# Side-chain swaps in a minibinder against bacterial glutathione peroxidase

The target was a bacterial glutathione peroxidase.

Target sequence: MPLPASLTTLDGAPLDPGTLANKVVLFVNVASQCGLTPQYSGLVELDKQFDDLVVVGVPCNQFGSQEPGTPDEIKDFAQSKYDVEFTLLEKQDVNGPNRSPLYQFLVGNGEDIAWNFGKFVVGRDGEVVERFEPQTPPDDPKLKATIEKALA

Starting minibinder sequence: GMSLKQKREIYAKADRVYNIGIEKGLYEEAEELMDIFLEAIEDEDHKEYLKLFKKLYKEFMKKAAQ

Predicted complex (target, then binder):
């Protein structure tokens, strides 16, 4: 099953398909009130490090109810606290019966998402390359090596 | 390795340690426990670190309640 063509940004608008075209994409389910929320800083740096890498944050309230905010509150927090400029999608479910089409694709038949800040690397061909656990920091050597290989 | 249920439980406890450490000013205690959490989640033989984490978590929560 390919990467869904129709994604909606946090502002409620369709994401321009050209944003992800021929890119390596790092999808990360995110939250504003989590002990792992400081990972936003590393994600900002990672997004800047590679021209053809696109970081995409996916707000989700399913883990500890740690993303309760409105779209504006989520956006303001990420921008003001962590200088996030990369794409944030609309808040959505990543587990359970209302799991979004995006996470149906990313997870497939794999294990459900364990916590906030789970990570999926998607290659230029739109296929999932590798998945990383929540505790894996954005500067992790294995994560960077996976991205570099997918970019080659 | 850990089951999904075990992972969710330890992540939830680690998150609670982080938040209570800030709220109660127990920074050194929380930092120590967060280090043990990382060993527990990353070690393939996780039983010893998980046991230690759970023991110290109970002690931390007890101290935070005082």
């Amino acid at each position: 099953m390919p990467l869904p063509a129709s994604l909606t940004t946090l502002d409620g608008a369709p994401l321009d398909p050209g944003t992800l075209a021929n890119k390596v994409v790092l999808f990360v389910n995110v939250a504003s009130q989590c002990g792992l929320t400081p990972q936003y800083s590393g994600l900002v740096e990672l997004d800047k490090q590679f021209d053809d890498l696109v970081v995409v944050g996916v707000p989700c309230n399913q883990f500890g109810s740690q993303e309760p905010g409105t779209p504006d509150e989520i956006k303001d927090f990420a921008q003001s606290k962590y200088d996030v400029e990369f794409t944030l999608l609309e808040k959505q479910d990543v587990n359970g019966p209302n799991r979004s089409p995006l996470y149906q694709f990313l997870v497939g038949n794999g294990e459900d998402i364990a916590w906030n800040f789970g990570k999926f690397v998607v290659g230029r061909d739109g296929e999932v390359v590798e998945r990383f656990e929540p505790q894996t920091p954005p500067d992790d050597p294995k994560l960077k090596a996976t991205i570099e290989k997918a970019l080659a | 390795g850990m089951s999904l249920k075990q992972k969710r439980e330890i992540y939830a406890k680690a998150d609670r340690v982080y938040n209570i450490g800030i709220e109660k000013g127990l920074y050194e205690e929380a930092e120590e426990l967060m280090d043990i959490f990382l060993e527990a989640i990353e070690d393939e033989d996780h039983k010893e670190y998980l046991k230690l984490f759970k023991k110290l978590y109970k002690e931390f929560m007890k101290k935070a309640a005082q």

All structures and binding effects described here were computed, and they remain estimates until confirmed by experiment.

## Y11F+D15S

The first candidate changed two residues in the binder's first helix. Tyr11 had rested against target Ala114, Trp115, Pro134 and Gln135, hydrogen bonding to the last. Asp15 had touched target Trp115 and hydrogen bonded to Gln66 and the Gly35 backbone. The pair ranked worse than the start, which remained the working design. No reliable binding geometry emerged, so contacts could not explain the decline.

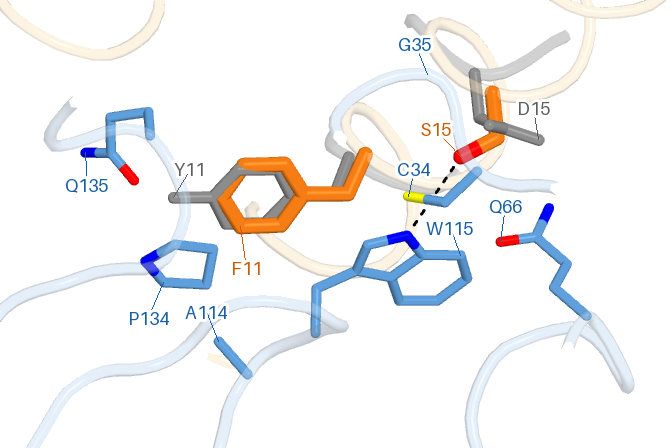
Y11F+D15S is shown with old side chains in gray, new ones in orange and target residues, including Gly35, Gln66, Trp115 and Gln135, in blue. Here and below, any dashes link polar atoms that lie close in one sampled model; the text counts only contacts that most of the models share.

## K7H+D15T

Binder Lys7, which formed salt bridges with target Glu111 and Glu133 and touched Ala114, became histidine, while the hydrogen-bonding Asp15 became threonine. These swaps were computed to be strongly unfavorable and were dropped. The binder could not be placed with confidence. Loss of the positive charge, or threonine's branched shape within a helix, may have been responsible.

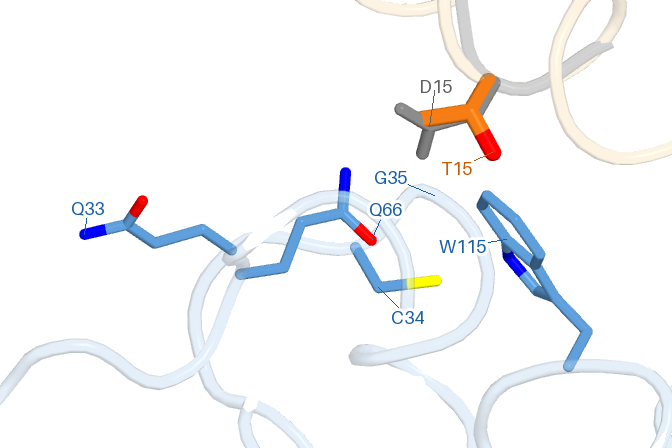
D15T is overlaid on the earlier design's pose near target Gly35, Gln66 and Trp115.

## A14H+D15S+I22E

Serine replaced binder Asp15 beside target Gly35, Gln66 and Trp115, along with swaps at binder Ala14 and Ile22, neither of which had lasting target contact. The candidate ranked far better and became the working design.

Ser15 kept both hydrogen bonds, His14 reached target Gly35 and Leu36, and Glu22 formed no lasting contact. Binder Arg8 traded packing against target Ala114 for a bond to its backbone and contact with Trp115, and binder Tyr18 reached target Pro38. The Lys7 bridge to target Glu111 and the Leu4 contact with target Asp112 were lost. The helix may have settled more snugly against the target's loops, although no single swap could be credited.

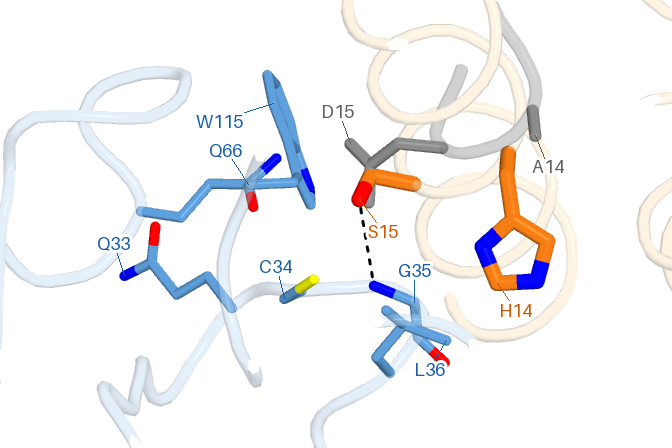
A14H+D15S is shown beside target Gly35, Leu36, Gln66 and Trp115.

## R8L+L38Q

Binder Arg8 had hydrogen bonded to the backbone of target Ile113 and Ala114 and leaned on Trp115. Leu38, in the binder's second helix, had touched target Gln135. Replacing both gave a far worse rank, and neither swap was kept. Leu8 retained only the Trp115 contact, Gln38 bonded to the Gln135 backbone, and binder Ala12 and Phe37 lost touch with Trp115 and Gln135, respectively. The new bond apparently did not offset the losses.

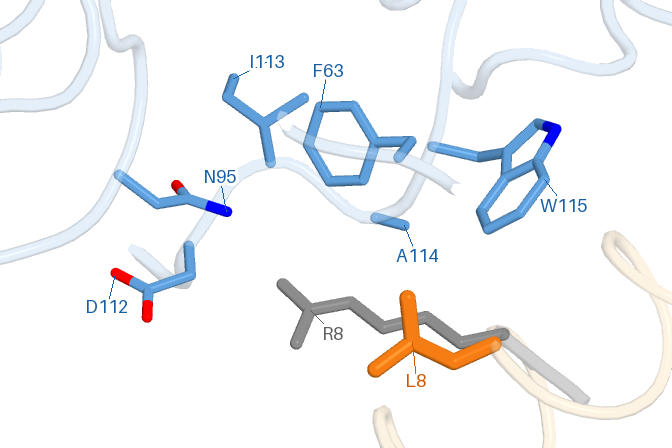
R8L is shown with target Ile113, Ala114 and Trp115.

## M34Y+I41L

In the binder's second helix, Met34 had made no persistent target contact, while Ile41 lay against target Gln135. Swapping them was computed to be favorable, and both changes entered the working design. Tyr34 grazed target Leu36, which binder His14 no longer touched, and Leu41 stayed against Gln135. These small shifts did not explain the gain, though leucine's greater preference for helices may have contributed.

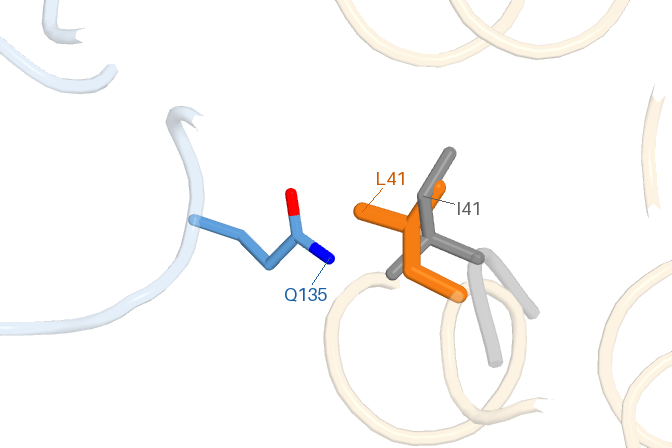
I41L is shown next to target Gln135.

## N19P+L38Y

Proline replaced binder Asn19, which hydrogen bonded to the backbone of target Gln33, and tyrosine replaced Leu38 against target Gln135. This candidate ranked far worse and was discarded. Its placement on the target was uncertain. Proline lacks the backbone NH that helices rely on and could have distorted the first helix, while tyrosine may have been too bulky.

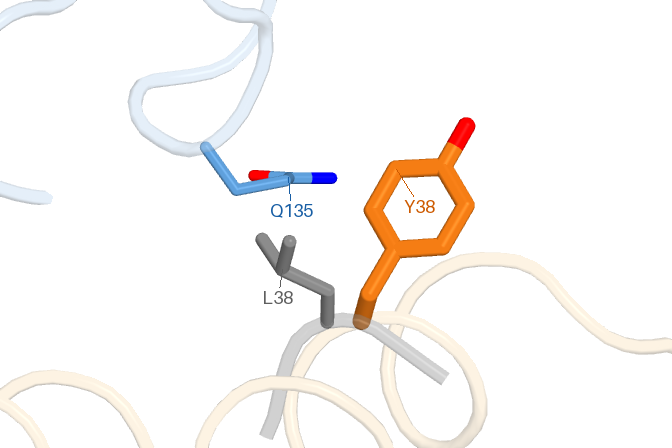
L38Y is shown beside target Gln135.

## H14L+S15D

Binder His14, which touched target Gly35, became leucine, and Ser15, bonded to target Gly35 and Gln66, reverted to aspartate. The rank was essentially unchanged, so the working design stood. Asp15 made the same bonds, and Leu14 brushed target Gln135. Binder Leu4 and Lys7 regained target Glu111, but Arg8 lost its links to target Ala114 and Trp115, and Tyr11 its bond to Gln135. Gains and losses may have cancelled.

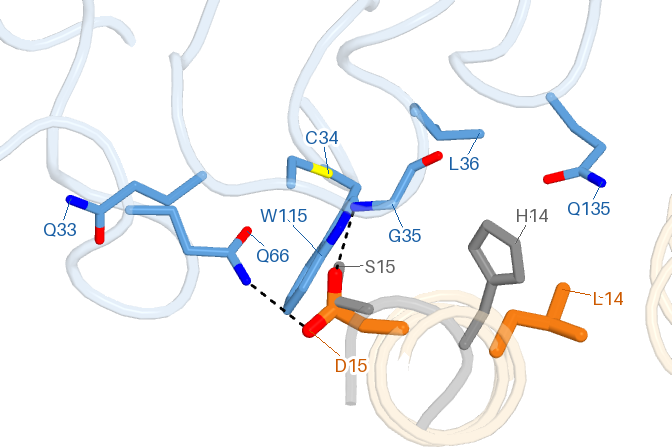
H14L+S15D is shown among target Gly35, Leu36, Gln66 and Gln135.

## R8A+L41F

This candidate trimmed binder Arg8, with its bonds to the target's Ile113 and Ala114 backbone, and enlarged Leu41 beside target Gln135. It ranked about level with the working design and was not adopted. Ala8 touched target Trp115 without the bonds, and Phe41 still met Gln135. The arginine's bonds may have been dispensable, or phenylalanine may have compensated for them.

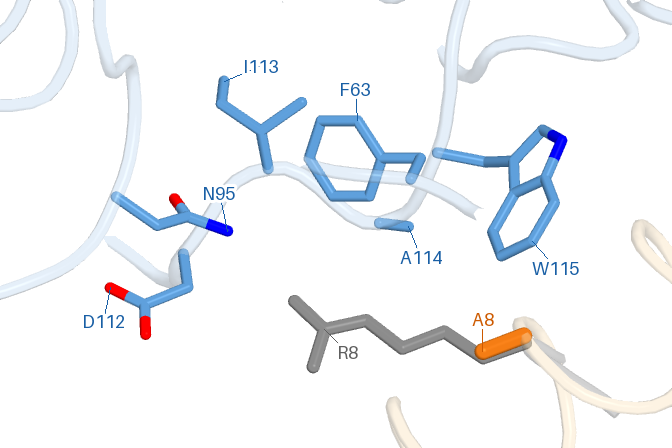
R8A is shown facing target Ile113, Ala114 and Trp115.

## L4K+H14W+S15I

Binder Leu4 had touched target Ala114, His14 had met target Gly35, and Ser15 had bonded to Gly35 and Gln66. Together their swaps were computed to be highly unfavorable, and none was retained. No dependable pose was obtained. Isoleucine's side chain cannot make serine's hydrogen bonds, and it or the large tryptophan may have crowded the Gly35 loop.

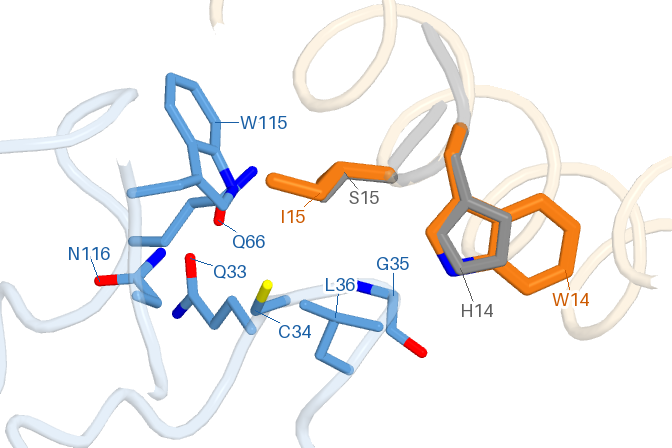
H14W+S15I is overlaid on the earlier design's pose near target Gly35, Leu36, Gln66 and Trp115.

## L4Q+R8E

Binder Leu4, resting on target Ala114, became glutamine, and the charge of Arg8, beside target Ile113 to Trp115, was reversed. The computed effect was unfavorable, and the swaps were set aside. Gln4 kept the Ala114 contact, but Glu8 only skimmed Ala114 and Trp115. Glutamate cannot donate hydrogen bonds to backbone carbonyls and may also have been repelled by target Asp112.

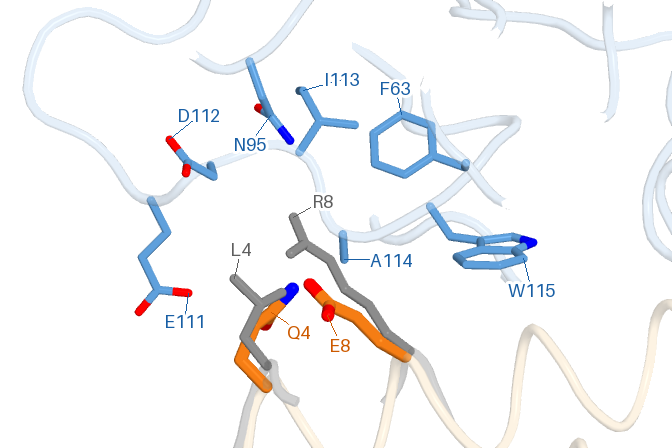
L4Q+R8E is shown along target Glu111 to Trp115.

## F37M+E42N

Binder Phe37 had lain against target Leu36, whereas Glu42 had no stable partner on the target. With methionine and asparagine in their places, the candidate ranked better and became the working design. Asn42 hydrogen bonded to target Gln135, Met37 touched Leu36 only lightly, and binder Tyr11 gained contact with Leu36 while leaving target Ala114. The added bond was a plausible source of the gain, but neither swap was tested alone.

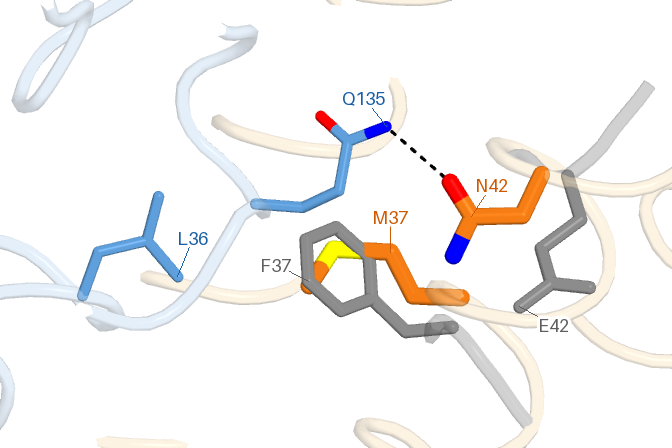
F37M+E42N is shown with target Leu36 and Gln135.

## A12K+Y18D

Lysine replaced binder Ala12, which sat against target Trp115, and aspartate replaced Tyr18, which covered target Gly35 and Pro38. The candidate ranked far worse and was rejected. Its binding geometry was too uncertain to assign contacts. Both swaps put charges where nonpolar surfaces had met, and lysine may not have fitted the space that alanine occupied.

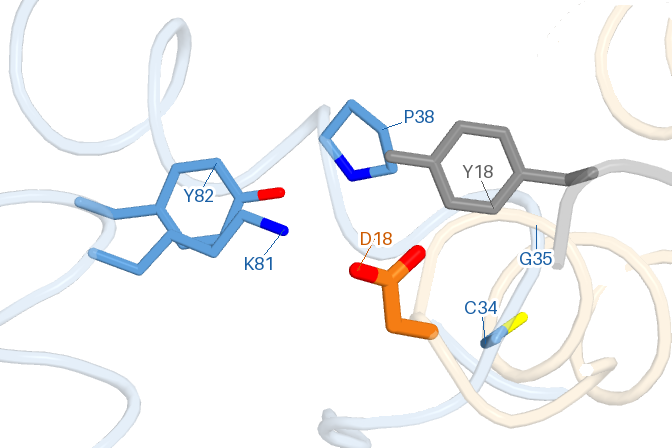
Y18D is overlaid on the earlier design's pose near target Gly35, Pro38 and Tyr82.

## K7W+Y11H

Binder Lys7 had formed a salt bridge with target Glu133, and Tyr11 had nestled among target Leu36, Trp115 and Pro134 while bonding to Gln135. Exchanging them was computed to be strongly unfavorable, leaving the working design in place. Trp7 spread over target Ala114, Trp115, Pro134 and Gln135, His11 kept only Leu36 and Trp115, and binder Tyr18 bonded to target Tyr82. The added contacts seemingly could not replace the salt bridge and the larger ring at position 11.

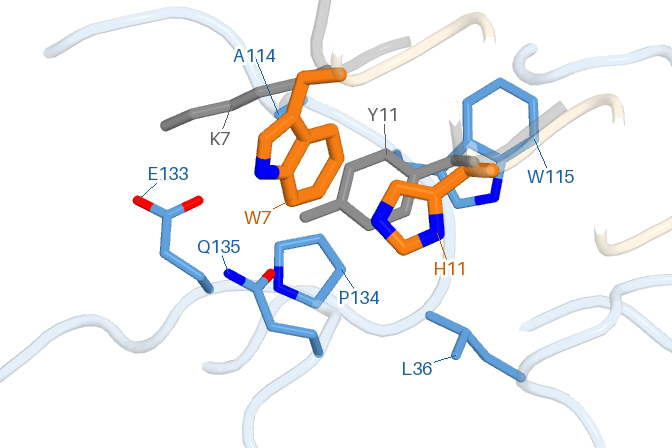
K7W+Y11H is shown with target Leu36, Trp115, Glu133, Pro134 and Gln135.

## K7R+Y11F+L38A

These swaps altered binder Lys7, paired with target Glu133, removed the Tyr11 hydroxyl beside target Gln135, and shortened Leu38, which also touched Gln135. The result ranked far worse and was not carried forward. Arg7 bridged both target Glu111 and Glu133, Phe11 kept the ring's packing without the hydrogen bond, and Ala38 had no lasting contact. A looser hold on Gln135 may have outweighed the extra salt bridge.

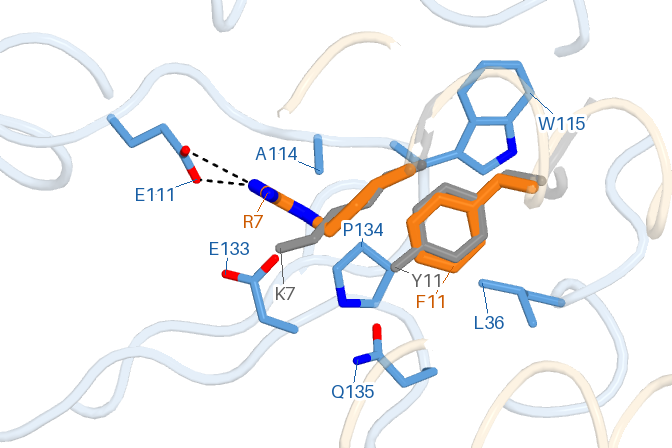
K7R+Y11F is shown near target Glu111, Trp115, Glu133 and Gln135.

## L4F+Y11F

Phenylalanine replaced both binder Leu4, beside target Ala114, and Tyr11, bonded to target Gln135. The computed effect was roughly neutral, and the working design was retained. Phe4 lay along target Glu111 to Ala114, while Phe11 contacted target Leu36, Trp115, Pro134 and Gln135. Binder Arg8 gave up its backbone bonds and Trp115 contact to lean on target Phe63 and Ala114. Broader packing at position 4 may have balanced the lost bonds.

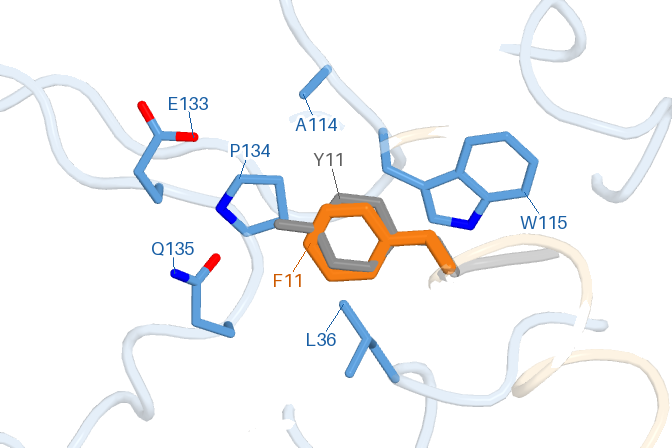
Y11F is shown among target Leu36, Trp115, Pro134 and Gln135.

## Y11F+Y18K

Two binder tyrosines were exchanged: Tyr11, with its bond to target Gln135, and Tyr18, lying over target Gly35 and Pro38. This pair ranked worse and was dropped. Phe11 again packed without the bond, Lys18 reached only Gly35, and binder Asn19 lost its bond to the target's Gln33 backbone. A flexible lysine probably covered Pro38 less well than a flat ring, although the missing hydroxyl at position 11 could also have mattered.

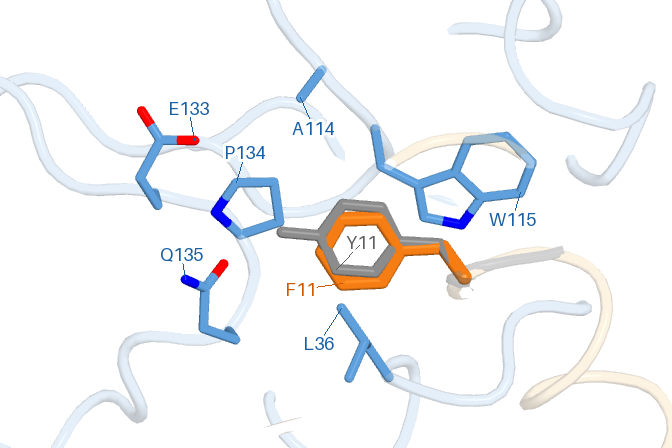
Y11F is shown facing target Leu36, Trp115, Pro134 and Gln135.

## Y11E+L41E+N42V

Binder Tyr11, Leu41 and Asn42 had all contacted target Gln135, the tyrosine and asparagine through hydrogen bonds. Their replacement was computed to be highly unfavorable and was not adopted. The complex could not be modelled reliably. Removing the aromatic ring and both bonding groups while introducing two negative charges probably dismantled this side of the interface.

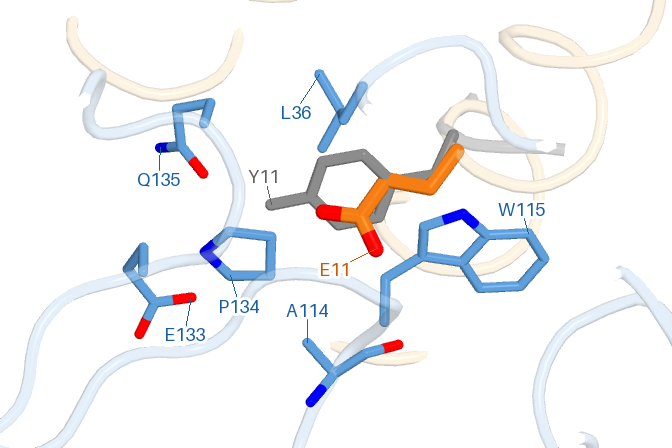
Y11E is overlaid on the earlier design's pose among target Leu36, Trp115, Pro134 and Gln135.

## R8Q+Y11F+H46R

Binder Arg8 had bonded to the backbone of target Ile113 and Ala114, and Tyr11 to target Gln135, while His46, in the binder's third helix, had no persistent target contact. With all three swapped, the candidate ranked far worse, and the working design stood. Gln8 kept the Ile113 bond and touched Ala114 but left target Trp115, Phe11 packed without bonding, and Arg46 found no partner. The lost bonds may have counted for more than the contacts that binder Leu4 and Lys7 gained around target Glu111.

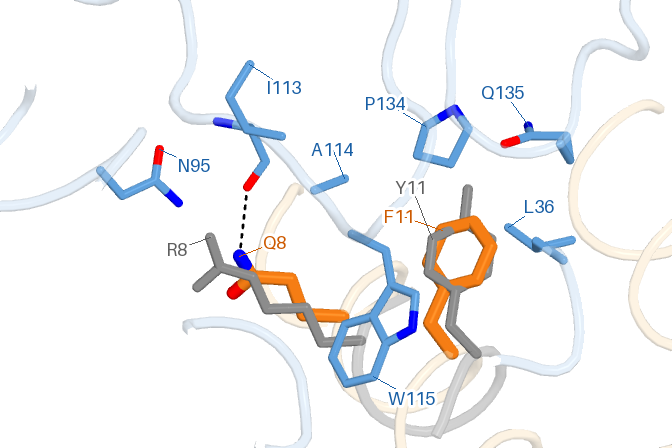
R8Q+Y11F is shown with target Ile113, Ala114, Trp115 and Gln135.

## A14H+D15S+I22E+M34Y+F37M+I41L+E42N

The best design overall combined these seven swaps. It ranked far better than the start, and its interface was predicted with confidence.

Final minibinder sequence: GMSLKQKREIYAKHSRVYNIGEEKGLYEEAEELYDIMLEALNDEDHKEYLKLFKKLYKEFMKKAAQ

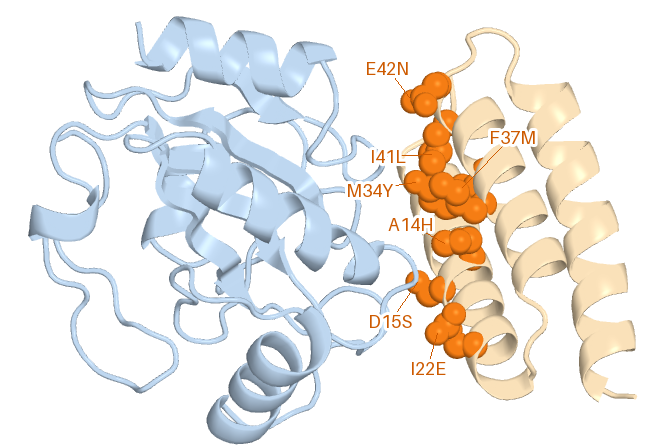
The final complex is shown with the target in pale blue, the binder in pale orange and side chains that differ from the start as orange spheres.

The predictions favored a binder whose first helix carried most of the interface. Position 11 suited an aromatic ring against target Leu36, Trp115 and Pro134, preferably tyrosine for its bond to Gln135; phenylalanine held level only alongside L4F. Position 15 suited a short polar residue, serine or aspartate, bonding to target Gly35 and Gln66. Nearby, the favored binder had a small Ala12 against target Trp115, His14 at target Gly35, Tyr18 over target Pro38, and Asn19 bonded to target Gln33. Binder Lys7 supplied a positive charge for target Glu133, Leu4 covered target Ala114, and Arg8 bonded to the adjacent target backbone, although alanine there was tolerated alongside L41F.

On the second helix, the predictions favored surrounding target Gln135 with nonpolar side chains at binder positions 38 and 41 and a hydrogen-bonding asparagine at 42. They disfavored candidates with branched threonine or isoleucine at 15, proline at 19, new charges at 11, 12, 18 or 41, loss of the positive charge at 7, leucine, glutamate or glutamine at 8, or replacement of Leu38. Because every candidate combined swaps, these preferences for individual positions remained inferences.